Fitting a nanobody to a helical patch on a DUF2513 domain-containing protein

This site on a DUF2513 domain-containing protein is mostly helix, with greasy valine, leucine and isoleucine side chains set among charged ones. A binder has to cover the greasy surface without burying those charges unpaired. The binder here is a nanobody, and each chain is numbered sequentially, with no antibody numbering scheme. All structures and effects below are computed from a model of the interface, not measured.

Target: MQTDLEYLKGMLGVFIKAGGPLISANDLKKAGYEISSDKGLFHYYQLIERGYISNHFLEIGDPKKLGLTIGLNEIREWPANVRLTSSGQEFAETLQQKDVFEKLKTISDQPLSVLKDVGVELLKSYAKKKFGLSD

Starting nanobody: QVQLQESGGGLVQPGGSLRLSCAASGFLFRLYALRWYRQAPGEEREFVAFIGFFNRTTNYADSVKGRFTISRDNGKNTLYLQMNSLKPEDTAVYFCVARFFDEPDSWGQGTQVTVSS

In silico complex, binder last:
């Protein structure tokens, strides 16, 4: 399965648009991003691996603490309280800016860490141009 | 619009070495995919080497693999081509090429490399 950057933008958008600091797997599912589905799990694992998602105790890296129950033959969701880490927030913001997102789609086969670093650099460049800043 | 200027070409004996440089200006250098191409007289332009974003992925034409090394210094906005074990068939004008995502390629003016006794 290949990374779908449009899917990631939508999934991370649920965190960005939330009225509070925490969401759950139920909020993601209601928005169409079921993290126990094949597509949802593939993308959610990448976010976990990069430390972009944490729970309300700021724990990262463990799917069981981040809304997944993992068995031999099935994966189920539970409504853990989850949030974007600072790195996850940075990545999500790169996907929300239209011009940055369109550029990142042309290199969506790159690792998420590369997409984030490139996206942050593009955001800085566009901010400099918008506010008349130069070198 | 990125501007590219190659240097370091010249005359060298077979088996010798040269290092080409390509200075780039006025842009986000680390975000460009960079290439070297070459063109011998009467021939079409030929791919030589590629280096991706942030010094990541490299690829080489089979004819230069193991002899040539592409590199970049993002701090100096400079692309390099180290050419070792040079052969007469490496004689060509060498071009650096930069591509920013889906935008058209930018080409340098080229530098002549001549491998002859």
């Amino acid at each position: 399965m290949q990374t779908d950057l449009e899917y990631l933008k939508g999934m991370l958008g649920v965190f960005i648009k939330a009225g509070g600091p925490l969401i759950s797997a139920n909020d993601l599912k209601k928005a169409g991003y079921e993290i126990s589905s094949d597509k949802g799990l593939f993308h959610y694992y990448q976010l976990i691996e990069r430390g972009y998602i944490s729970n309300h105790f700021l724990e990262i890296g463990d799917p069981k603490k981040l809304g997944l129950t993992i068995g031999l033959n099935e994966i189920r969701e539970w409504p853990a309280n989850v949030r974007l880490t600072s790195s996850g927030q940075e990545f999500a913001e790169t996907l929300q800016q239209k011009d940055v997102f369109e550029k990142l789609k042309t290199i969506s086969d790159q690792p998420l860490s590369v997409l984030k670093d490139v996206g942050v650099e593009l955001l800085k460049s566009y901010a400099k141009k918008k506010f008349g800043l130069s070198d | 619009q990125v501007q590219l200027q190659e240097s370091g070409g010249g005359l060298v004996q077979p088996g010798g070495s040269l290092r080409l440089s390509c200075a780039a200006s006025g842009f986000l250098f680390r975000l460009y995919a960079l290439r070297w191409y070459r063109q011998a007289p009467g021939e079409e332009r030929e791919f030589v080497a590629f280096i991706g974003f942030f010094n990541r992925t490299t690829n080489y034409a089979d004819s230069v693999k193991g002899r040539f090394t592409i590199s970049r210094d993002n701090g100096k906005n400079t692309l390099y081509l180290q050419m070792n074990s040079l052969k007469p068939e490496d004689t060509a004008v060498y071009f650096c090429v930069a591509r920013f995502f889906d935008e058209p390629d930018s080409w340098g003016q080229g530098t002549q490399v001549t491998v002859s006794s």

Each trial makes swaps in the parent, the best design so far, and is compared with it. The swaps fall in the nanobody's binding loops, CDR1, CDR2 and CDR3.

Trial 1 changes F to L at position 100 and F to M at position 101, both in CDR3. F100 only grazes the target's K103 and L122, while F101 rests against K103, I107, V118 and L122. Predicted affinity decreases. The model cannot place the variant reliably, and losing both rings may leave the greasy patch poorly covered.

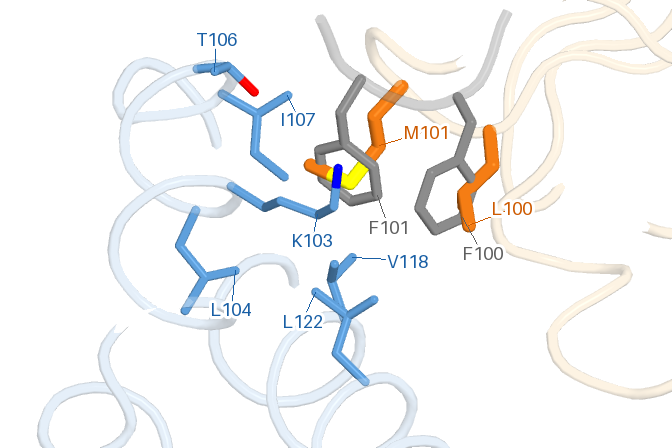
Binder swaps F to L at 100 and F to M at 101 near target K103, I107, V118 and L122, with old side chains gray, new ones orange and target residues blue. In every panel, a dashed line is a polar contact in that particular model; the discussion ignores those that don't recur across predictions.

Trial 2 pairs F to M at position 101 with L to I at position 28, in CDR1, where the leucine lies against the target's E121 and S125. The variant is expected to be a weaker binder. Its position on the target is uncertain, and neither swap can be blamed alone.

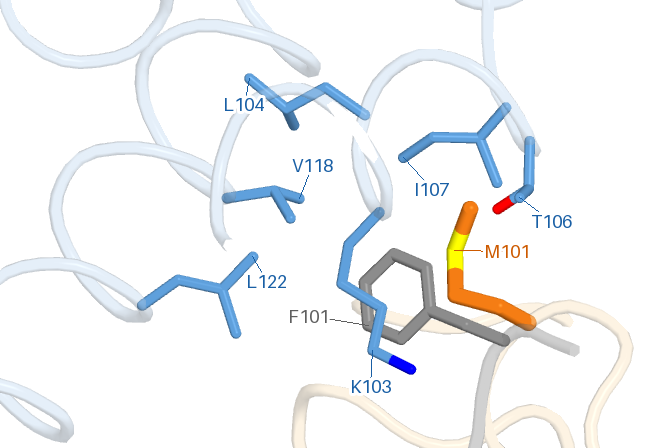
F to M at binder position 101, near target K103, I107, V118 and L122.

Trial 3 combines F to M at position 101 with L to A at position 31. L31, in CDR1, touches the target's V118 and L122, as F101 does, along with E121. The predicted effect is negative, and no dependable pose emerges. Trimming both side chains may leave a gap over the patch they share.

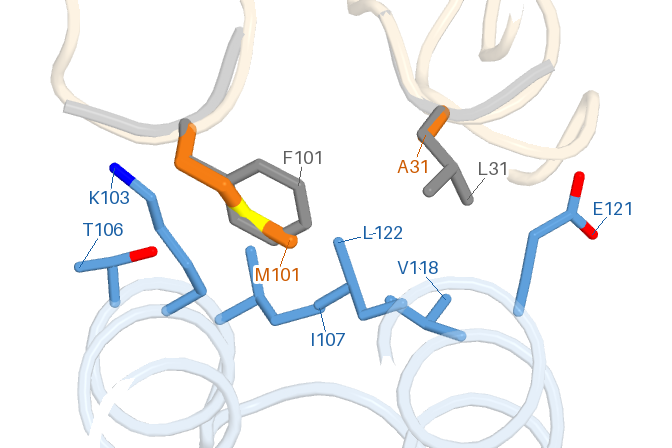
Binder swaps L to A at 31 and F to M at 101, near target V118, E121 and L122.

Trial 4 changes F to G at position 54 and F to L at position 100. F54, in CDR2, covers the target's D117 and V118, while F100 makes only light contact. The modelled interface deteriorates. No clear placement results, though glycine would plausibly leave the surface under F54 bare in this arrangement.

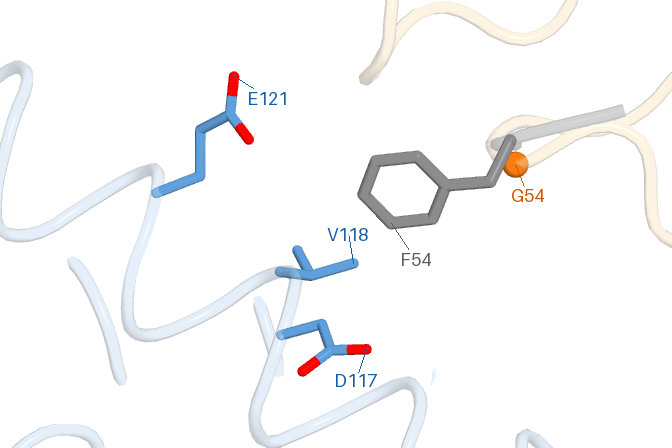
F to G at binder position 54, near target D117, V118 and E121.

Trial 5 brings together L to I at position 28 and F to L at position 100. The old residues sit against the target's E121 and S125 and, loosely, K103 and L122. Predicted binding is reduced. Both swaps are chemically mild, and without a trustworthy pose the loss goes unexplained.

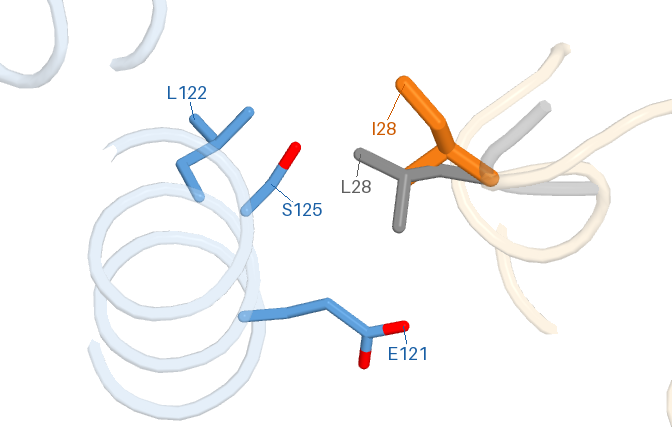
L to I at binder position 28, near target E121, L122 and S125.

Trial 6 changes D to Y at position 102 and E to Q at position 103. Both CDR3 acids form salt bridges, pairings of opposite charge, with the target's K103. Predicted affinity falls, and the docking becomes uncertain. Neither replacement is charged, so the lysine probably loses its partners.

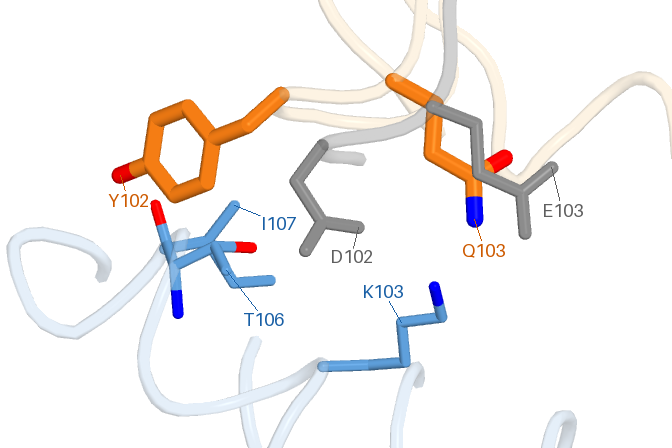
Binder swaps D to Y at 102 and E to Q at 103, near target K103, T106 and I107.

Trial 7 changes F to Y at position 101, on the greasy patch, and E to D at position 103, opposite the target's K103. A weaker binder is expected, with no settled pose. Tyrosine's hydroxyl may suit the nonpolar surroundings poorly, or the shorter aspartate may struggle to reach the lysine.

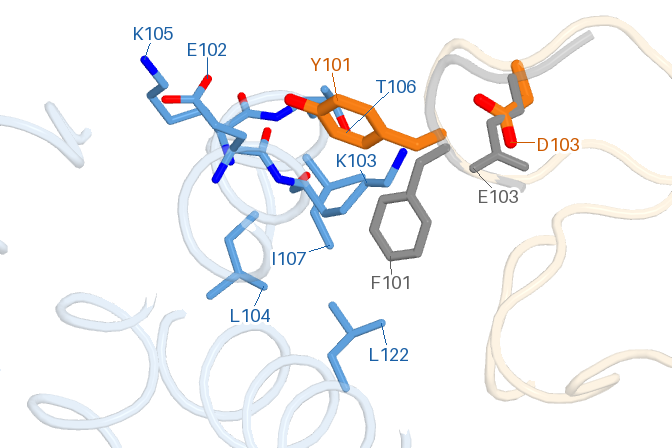
Binder swaps F to Y at 101 and E to D at 103, near target K103, I107 and L122.

Trial 8 changes L to I at position 28 and F to L at position 54, which touch the target's E121 and S125, and D117 and V118, respectively. The modelled interface improves, and the variant becomes the parent. I28 keeps only S125, while L54 now lies against the target's I107 and Q110. The binder's E103 settles against K103, and its L31 leaves V118. I28 also appeared in trials 2 and 5, which suggests that L54, or the pairing, matters, perhaps by letting CDR2 sit more comfortably.

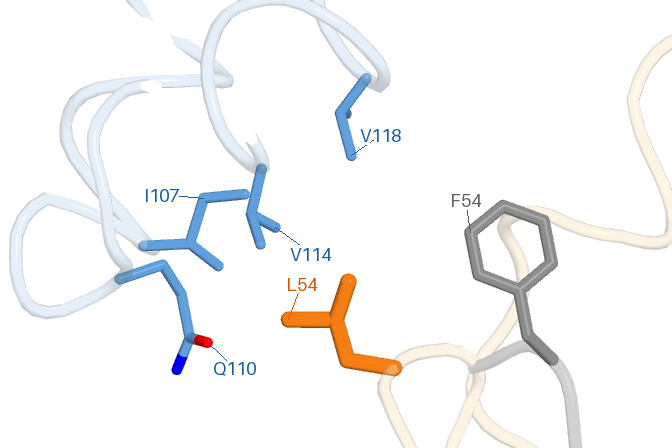
F to L at binder position 54, near target I107, Q110, V114 and V118.

Trial 9 changes L to A at position 31 and F to L at position 100. In this parent, L31 touches the target's E121 and L122, and F100 presses on K103 and L122. Predicted affinity increases, and both swaps are carried forward. The nanobody shifts, placing A31 on V118 and L100 on E121 and L122. Its I28 gains the target's D117 and V120 and a backbone hydrogen bond to E121. In exchange, the binder's R30 loses its salt bridge to E121, L54 leaves I107 and D102 leaves T106. Smaller side chains may let CDR1 nestle closer to the helix. Both swaps were in weaker variants earlier, so context seems to matter.

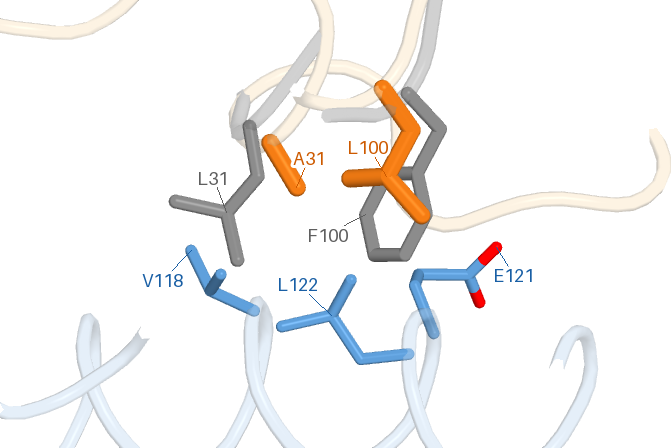
Binder swaps L to A at 31 and F to L at 100, near target V118, E121 and L122.

Trial 10 changes F to P at position 27 and F to Y at position 101. F27, in CDR1, just brushes the target's E121, and F101 covers K103, V118 and L122. The predicted effect is strongly negative, and the placement is unreliable. Proline may distort the loop beside I28, and the tyrosine hydroxyl may again be unwelcome.

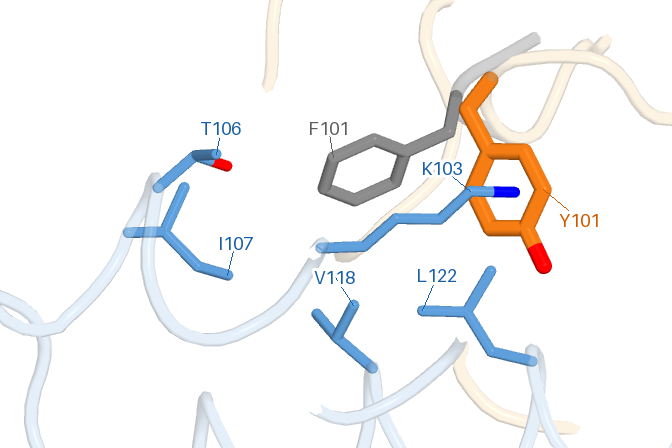
F to Y at binder position 101, near target K103, V118 and L122.

Trial 11 changes Y to K at position 32 and L to G at position 100. Y32, in CDR1, lies against the target's E121 and hydrogen-bonds to it, while L100 covers E121 and L122. The variant is expected to be a much weaker binder and has no well-defined pose. Lysine could pair with glutamate in principle, but removing both the ring and the leucine probably strips away too much packing.

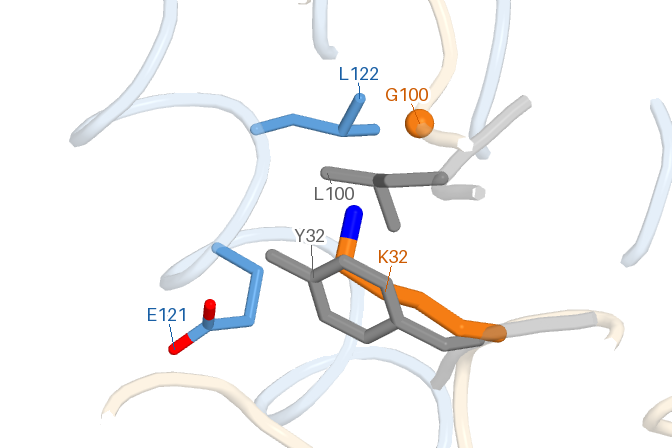
Binder swaps Y to K at 32 and L to G at 100, near target E121 and L122.

Trial 12 changes R to K at position 30 and E to K at position 103. R30, in CDR1, now forms a salt bridge with the target's D117, touches V114 and hydrogen-bonds to the backbone of S113. E103 pairs with the target's K103 and K129 and hydrogen-bonds to S125. Predicted affinity decreases sharply, leaving the pose in doubt. A positive charge between target lysines is likely to be repelled, and K30 may not reproduce arginine's hydrogen bonding.

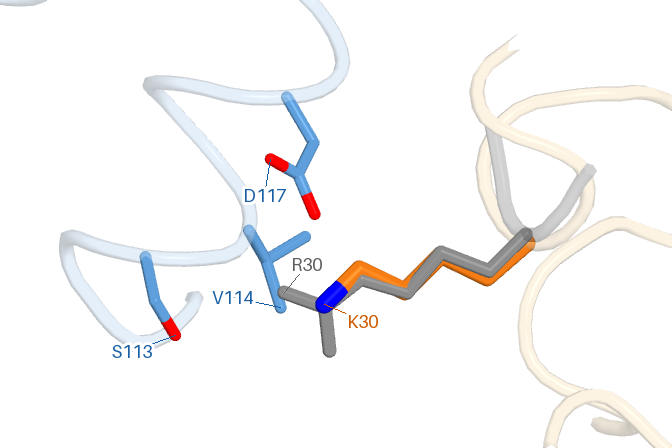
R to K at binder position 30, near target S113, V114 and D117.

Trial 13 changes L to G at position 54 and F to M at position 101. L54 touches the target's Q110 and V114, and F101 still covers K103, V118 and L122. Predicted binding is improved, making this the new parent. G54 has no lasting contact, while M101 meets K103, I107 and V118. The binder's R30 trades V114 for closer contact with S113, including a hydrogen bond, and A31 gains D117. Flexible methionine and a less bulky CDR2 may suit the shifted pose, although variants carrying either swap fared worse in the starting design.

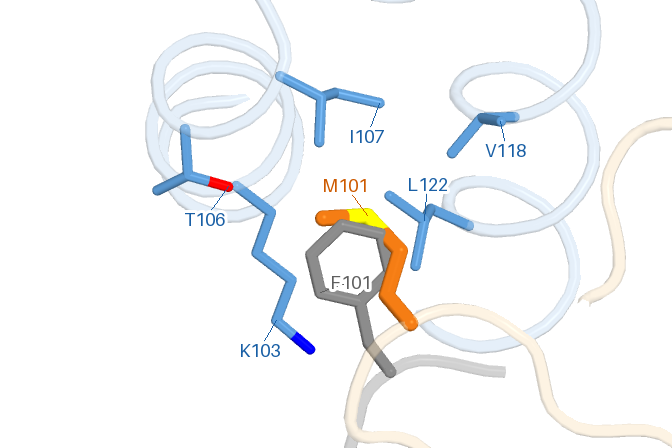
F to M at binder position 101, near target K103, I107, V118 and L122.

Trial 14 changes R to G at position 56 and T to N at position 57, CDR2 residues that make no sustained contact with the target. The predicted effect is positive, and both swaps join the parent. The new residues also stay clear, while the binder's R30 regains V114 and gives up its newest hydrogen bond to S113. The contacts do not explain the gain, which might come from loop shape or charge.

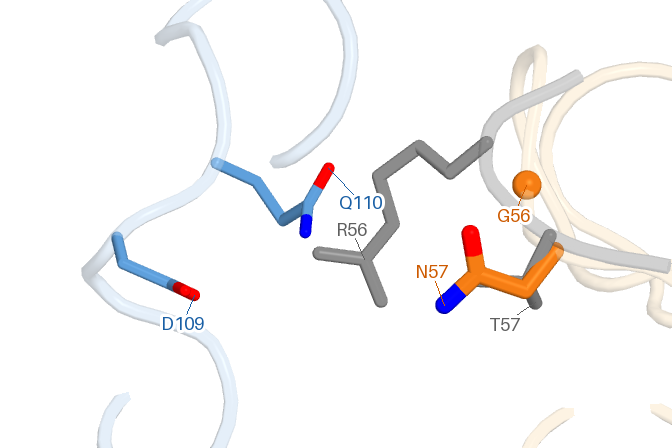
Binder swaps R to G at 56 and T to N at 57, with target D109 and Q110.

Trial 15 changes F to V at position 27 and F to I at position 29, both in CDR1. F27 skims the target's E121, and F29 has no regular contact. Predicted binding is essentially unchanged, so the parent stays. V27 and A31 now rest on E121, the backbone of the binder's G26 hydrogen-bonds to the target's K124, and I29 remains out of contact. Extra contacts do not always add up to a predicted gain.

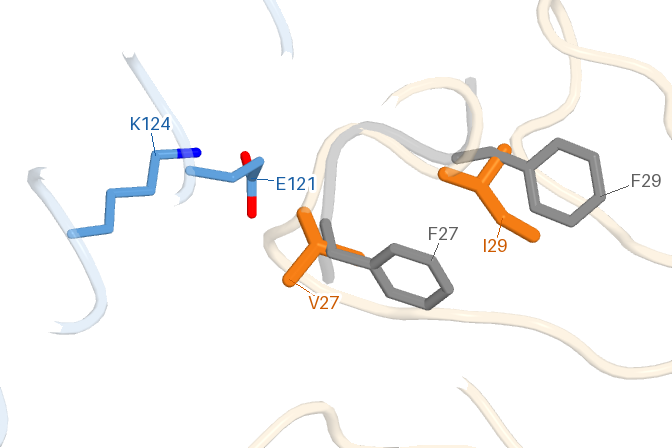
Binder swaps F to V at 27 and F to I at 29, with target E121 and K124.

The best design is the one from trial 14, carrying I28, A31, G54, G56, N57, L100 and M101. Its interface is modelled with confidence, and it is expected to be a much stronger binder than the start.

Final nanobody: QVQLQESGGGLVQPGGSLRLSCAASGFIFRAYALRWYRQAPGEEREFVAFIGFGNGNTNYADSVKGRFTISRDNGKNTLYLQMNSLKPEDTAVYFCVARLMDEPDSWGQGTQVTVSS

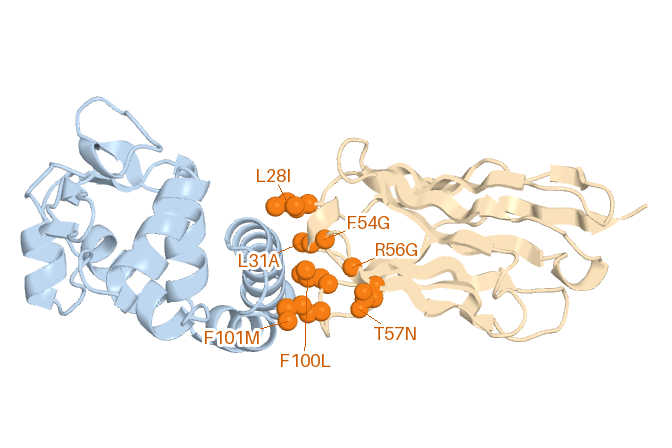
The final complex, with the target pale blue, the binder pale orange and the side chains that differ from the start as orange spheres.

The predictions favor nonpolar side chains of modest size at the centre of this site. The binder's L100 and M101 cover the target's L122 and V118, A31 fits against D117 and V118, and I28 lies along D117, V120 and E121. F53, never varied, covers the target's I107, Q110 and V114, while position 54 can do without a side chain in the final pose. Around this core, the predictions favor matched polar partners: arginine at 30 for the target's D117, tyrosine at 32 for E121, and acids at 102 and 103 for its K103, with the binder's E103 also reaching S125 and K129.

They disfavor neutralizing both acids or putting lysine at 103, and variants with tyrosine at 101, proline at 27, or lysine at 32 with glycine at 100 also fare worse. Since every swap came in a pair, these are lessons about combinations, and a swap that accompanies a predicted loss in one parent can be part of a predicted gain in another.